Biochemist: A phenylalanine on a loop sits amid the site we are looking at, on a DUF2513 domain-containing protein.

The target sequence is: MKLNHDCVRSVLLYLEEEMGLRSVLFASEIELEEYEMNDILYTVEKLSEAGFLNCISASDLNRTDYSIRSITWIGHQFLDNIRDENVFKEVKTTVFEKVGSASLLILSELTREFIMKKLGL

The starting minibinder is: SVEKAEKKVEKILDMIKFLTRAEKNKKNIELLEDAVYALARQYKKLKKAGGASKEDLERVEKALKKFVKFYEKAKKEYEEEEGEENQ

How do they meet?

Structural biologist: That phenylalanine, target F26, lies against binder M15 from helix 1 and D34, A35 and A38 from helix 2, with salt bridges farther out. Every structure and change in binding here is a computed prediction, unconfirmed by measurement.

Biochemist: Is a binder with F18M, L19Y and D34L predicted to gain or lose affinity?

Structural biologist: Likely to lose a great deal, so the start remains the working design. Binder F18 and, faintly, L19 touch target L61, while D34 hydrogen-bonds to target S67 and pairs with R69. Leucine can make neither polar bond, a plausible cause, but the variant has no reliable pose to inspect.

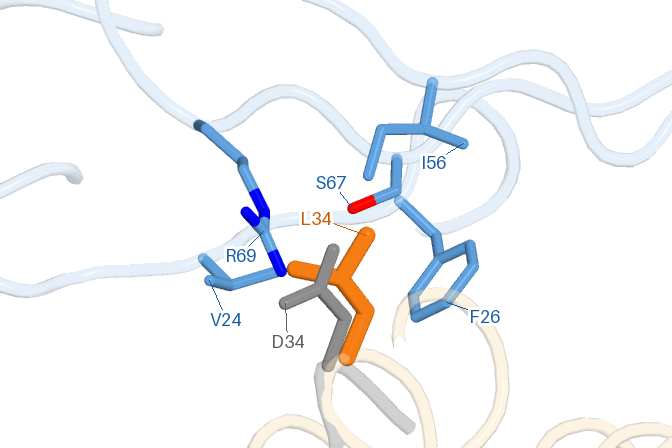
D34L overlaid on the earlier pose, with the old side chain gray, the new one orange, and target V24, F26, S67 and R69 blue. Here and below, any dashes link polar atoms that lie close in one sampled model; the text follows the consensus of the predictions, so the two can differ.

Biochemist: Could D14T, F18H and R41I weaken the interaction?

Structural biologist: Yes, they are expected to weaken it severely, and are dropped. No dependable complex emerges. Binder D14 only grazes target R63, so I suspect the loss of R41's hydrogen bond to the target V24 backbone, or of F18's greasy contact.

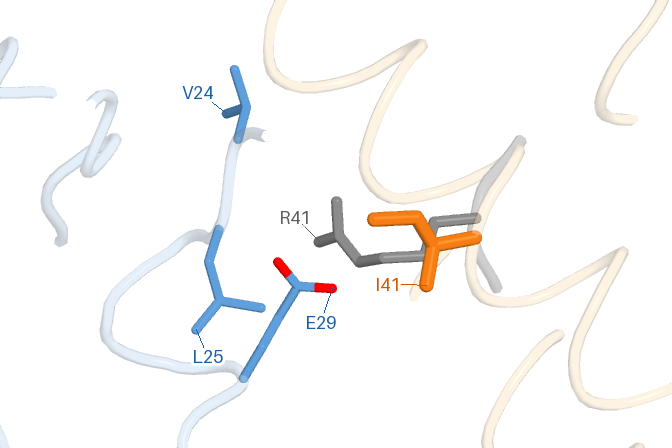
R41I overlaid on the earlier pose, near target V24, L25 and E29.

Biochemist: What is predicted for E6L with I12L?

Structural biologist: Improvement, and both enter the working design. Position 6 makes no lasting target contact either way. Binder I12 merely brushes target E29, whereas L12 rests against F26. Leucine branches farther from the backbone, which may help it reach the ring, though the edits are not tested separately.

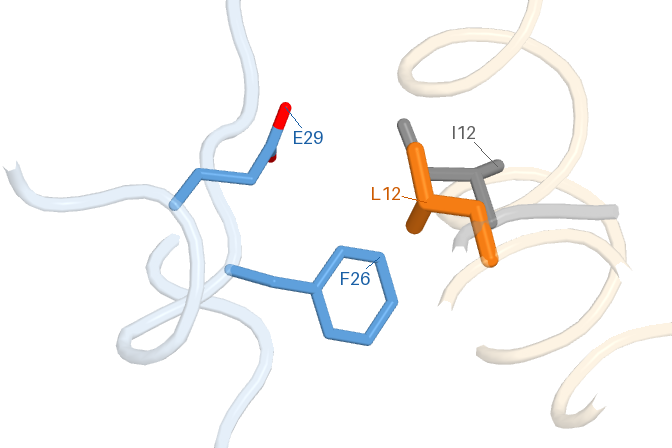
I12L beside target F26 and E29.

Biochemist: Should predicted affinity rise or fall with K8H, R41V and Q42K?

Structural biologist: It should fall, so the working design stands. Binder H8 swaps lysine's salt bridge to target E31 for a hydrogen bond, and V41 gives up arginine's links to target V24 and E29. K42 turns a hydrogen bond with E29 into a salt bridge, apparently too little compensation.

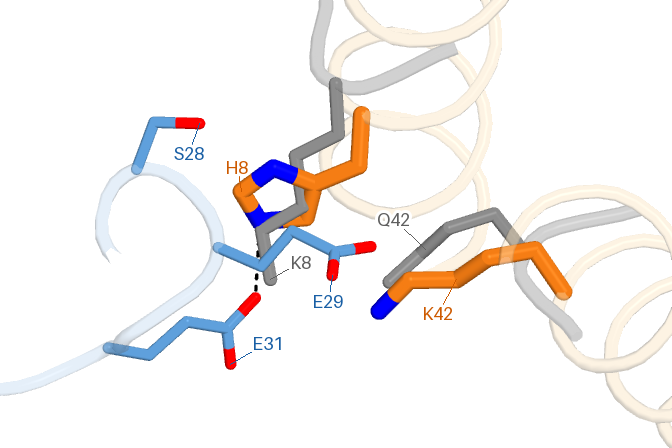
K8H and Q42K with target S28, E29 and E31.

Biochemist: Could F18I and Y37I loosen binding?

Structural biologist: Unlikely; they are predicted to strengthen it, and both are kept. In the working design, F18 and Y37 only skim target R63 and V24. Now I18 settles against target L61 and I37 against V24, suggesting a better hydrophobic fit. Binder R41 also trades its bonds to target V24 and E29 for a salt bridge with E18, so the cause is hard to isolate.

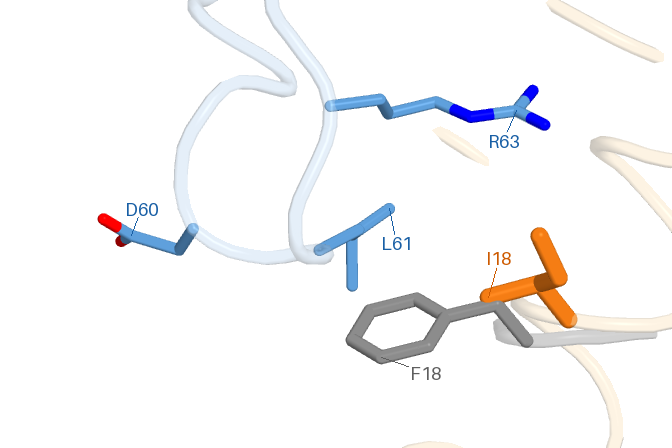
F18I near target D60, L61 and R63.

Biochemist: What verdict describes the expected effect of A38G with R41Q?

Structural biologist: Decline, so neither stays. Glycine removes the binder methyl group lying on target F26 and tends to destabilize helices. Neutral Q41 reaches the target R22 backbone but gives up arginine's salt bridge to E18 and its contact with L25.

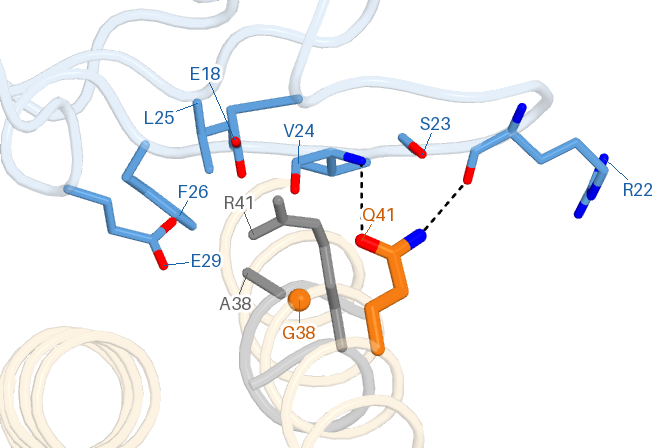
R41Q and A38G with target E18, R22, V24, L25 and F26.

Biochemist: Would D34L with R41V be expected to gain or lose affinity?

Structural biologist: It is predicted to lose heavily, and is set aside without a credible pose. Both edits replace a charged binder residue with hydrocarbon, presumably depriving target R69 and E18 of salt bridges.

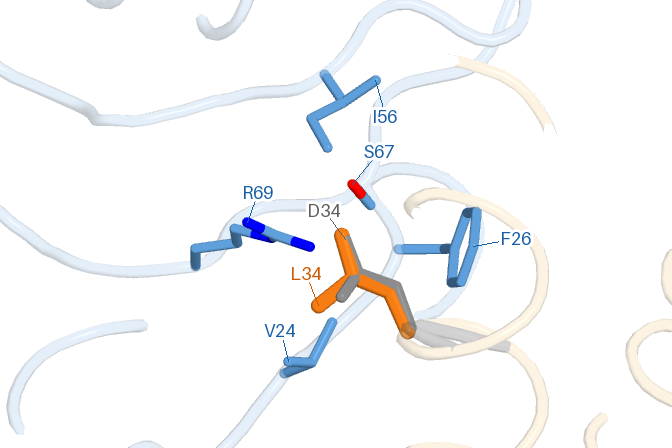
D34L placed on the earlier pose, among target V24, F26, S67 and R69.

Biochemist: Might A22N and D34F weaken the modelled interaction?

Structural biologist: Yes, probably by a lot, so the working design is unchanged. Binder A22, in the loop, hardly reaches target L61. A phenylalanine at 34 might seem a good neighbor for target F26, but it cannot replace aspartate's bonds to S67 and R69. That is inference, since the variant's placement is uncertain.

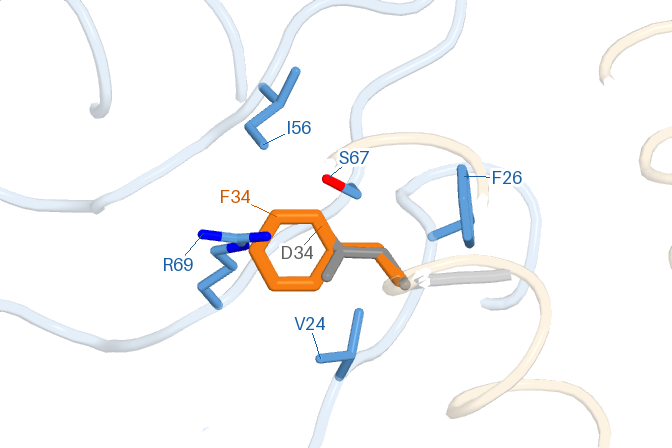
D34F placed on the earlier pose, near target F26, S67 and R69.

Biochemist: Give me a short forecast for M15R with D34R.

Structural biologist: Steep decline, and both are discarded. Binder M15 lies against target F26 and R63, and D34 pairs with R69. The edits would put positive charge beside both target arginines, which may be why no convincing complex appears.

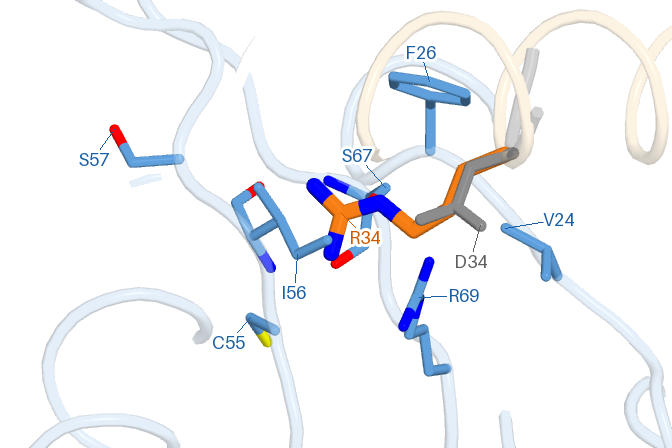
D34R superimposed on the earlier pose, with target F26, I56, S67 and R69.

Biochemist: Which way is affinity expected to move with L12V and A35E?

Structural biologist: Likely far down, so neither is kept. Binder L12 and A35 both touch target F26. With no trustworthy pose, I can only infer that valine falls short of the ring while glutamate forces bulk and charge against it.

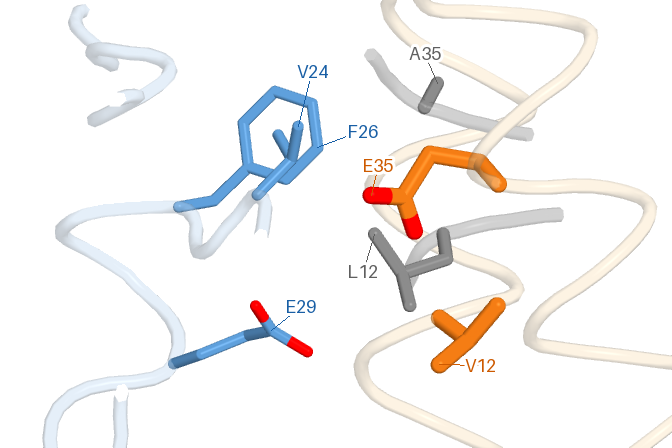
L12V and A35E with target V24, F26 and E29.

Biochemist: Could A22I and K27R reduce the predicted affinity?

Structural biologist: Yes, they likely do, and the working design stays. Binder I22 grazes target L61 just as alanine does. R27 retains lysine's bonds to target S57 and D60 but leans on D60 instead of I56, and binder M15 loses touch with target R63. These modest shifts don't clearly explain the result.

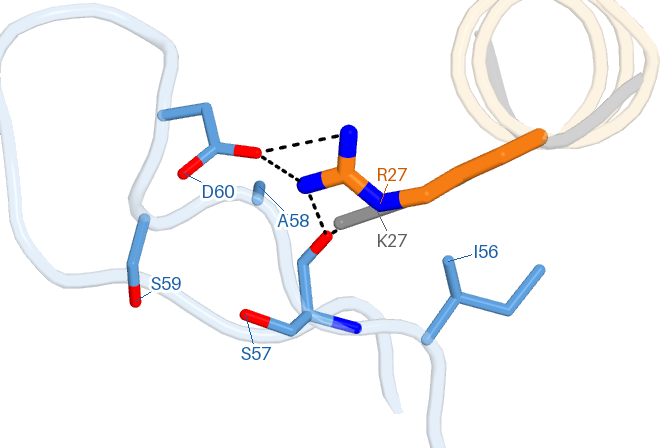
K27R beside target I56, S57 and D60.

Biochemist: Briefly, what is the predicted consequence of K27Y, A35V and R41L?

Structural biologist: A large decline, with no well-defined pose, so all are dropped. Tyrosine and leucine cannot keep the salt bridges that binder K27 and R41 make to target D60 and E18. Valine may also crowd target F26 where alanine fits.

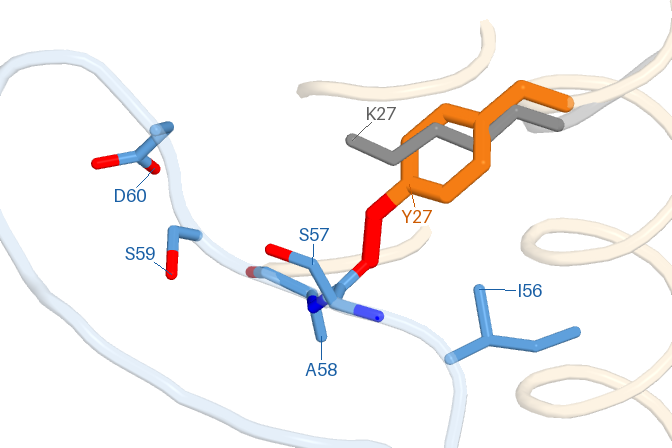
K27Y near target I56, S57, A58 and D60.

Biochemist: Is E30D with D34Y expected to gain or lose affinity?

Structural biologist: Likely to lose much of it, and the pair goes no further. Shortening binder E30 may reduce its contact with target I56, while tyrosine puts a large neutral ring where D34 meets S67 and R69. The modelled complex is too uncertain to separate these effects.

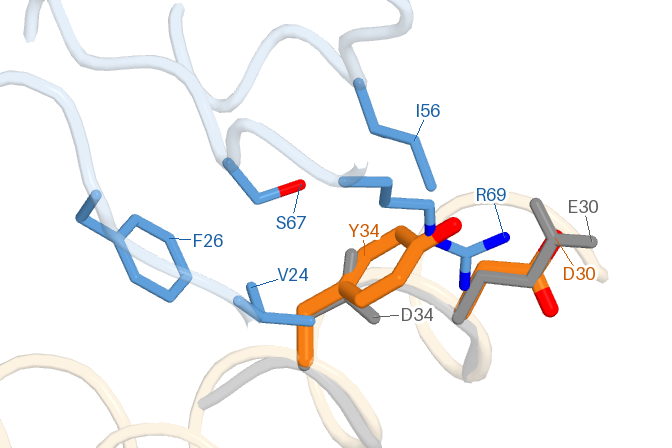
D34Y and E30D overlaid on the earlier pose, with target F26, I56, S67 and R69.

Biochemist: Could K27A and A38L weaken binding?

Structural biologist: Yes, a sharp weakening is predicted, so neither carries forward. Binder A27 loses lysine's bonds to target S57 and D60. L38 only brushes target V24, L25, F26 and E29, whereas alanine sits directly on F26. Since glycine also features in a losing trial, alanine may be the size that fits at 38.

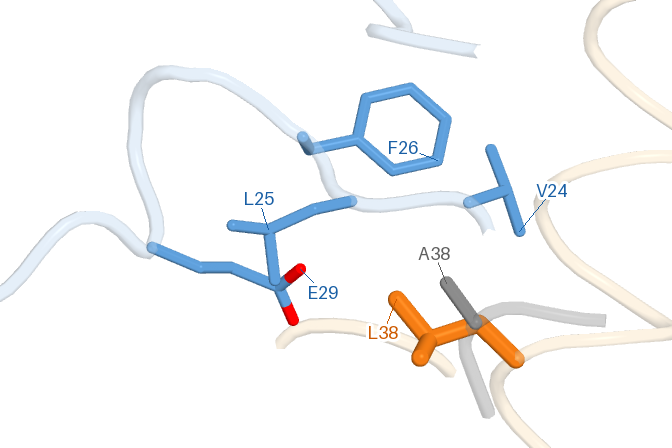
A38L with target V24, L25, F26 and E29.

Biochemist: How would you sum up the prediction for L12P, I18V and A22L?

Structural biologist: Major decline, leaving the working design as it is. Binder P12 loses leucine's contact with target F26, V18 and L22 have no steady hold on target L61, and the binder shifts position. Proline probably distorts helix 1 as well.

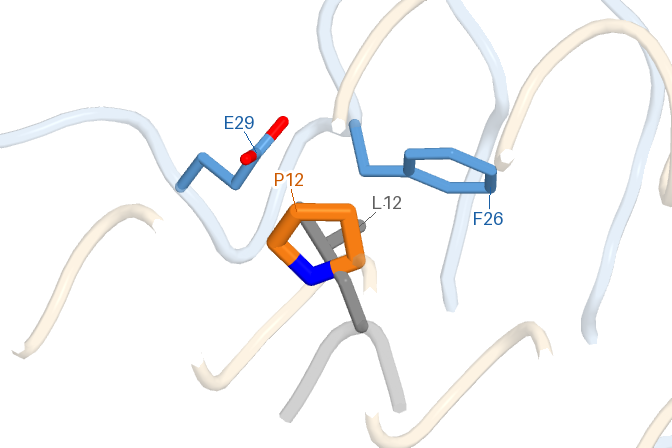
L12P near target F26 and E29.

Biochemist: Are K7R, K8A and I18Y predicted to raise or lower affinity?

Structural biologist: They are predicted to raise it, and all join the working design. Binder K7 has no steady partner, but R7 takes over the salt bridge to target E31 from K8, while A8 still touches E29. Y18 exchanges contact with target L61 for a hydrogen bond to D60, and binder K11 gains one to the target S28 backbone. Together these seem to outweigh the losses, which include the salt bridges from binder K27 and E33 to target D60 and R69.

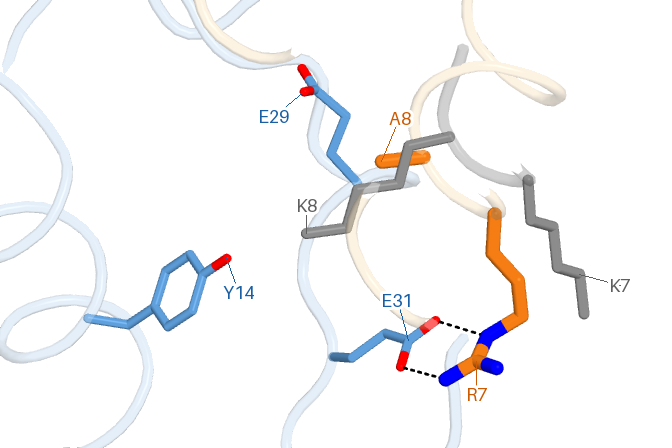
K8A and K7R with target Y14, E29 and E31.

Biochemist: Which design comes out best overall?

Structural biologist: The one carrying E6L, K7R, K8A, I12L, F18Y and Y37I. It is predicted to bind far better than the start, with a confidently modelled interface.

Its sequence is: SVEKALRAVEKLLDMIKYLTRAEKNKKNIELLEDAVIALARQYKKLKKAGGASKEDLERVEKALKKFVKFYEKAKKEYEEEEGEENQ

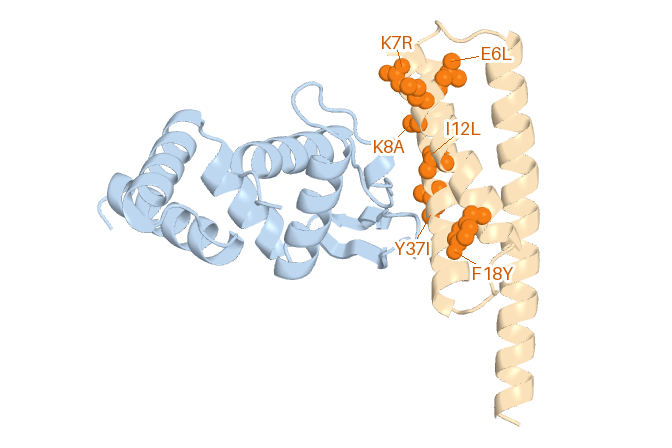
The final complex, with the target pale blue, the binder pale orange, and side chains that differ from the start as orange spheres.

Biochemist: So what does this target want from a binder?

Structural biologist: The predictions favor a close hydrophobic fit around target F26, with long side chains at binder L12 and M15 and small ones at A35 and A38. Nearby, binder I37 covers target V24, and L31 covers I56 and A58. They also favor aspartate at 34, facing target S67 and R69, and arginine at 41, facing E18. Every trial replacing either fares worse, though always alongside other edits.

Around the edge, the favored binder offers R7 to target E31, Q42 to E29, K45 to E18, Y18 to D60 and K27 to I56 and the S57 backbone. Positions 7, 8 and 18 appear to leave room for exchanging contacts. The predictions argue against hydrophobic or positive residues at 34, a neutral one at 41, bulk or charge crowding target F26, and proline within helix 1.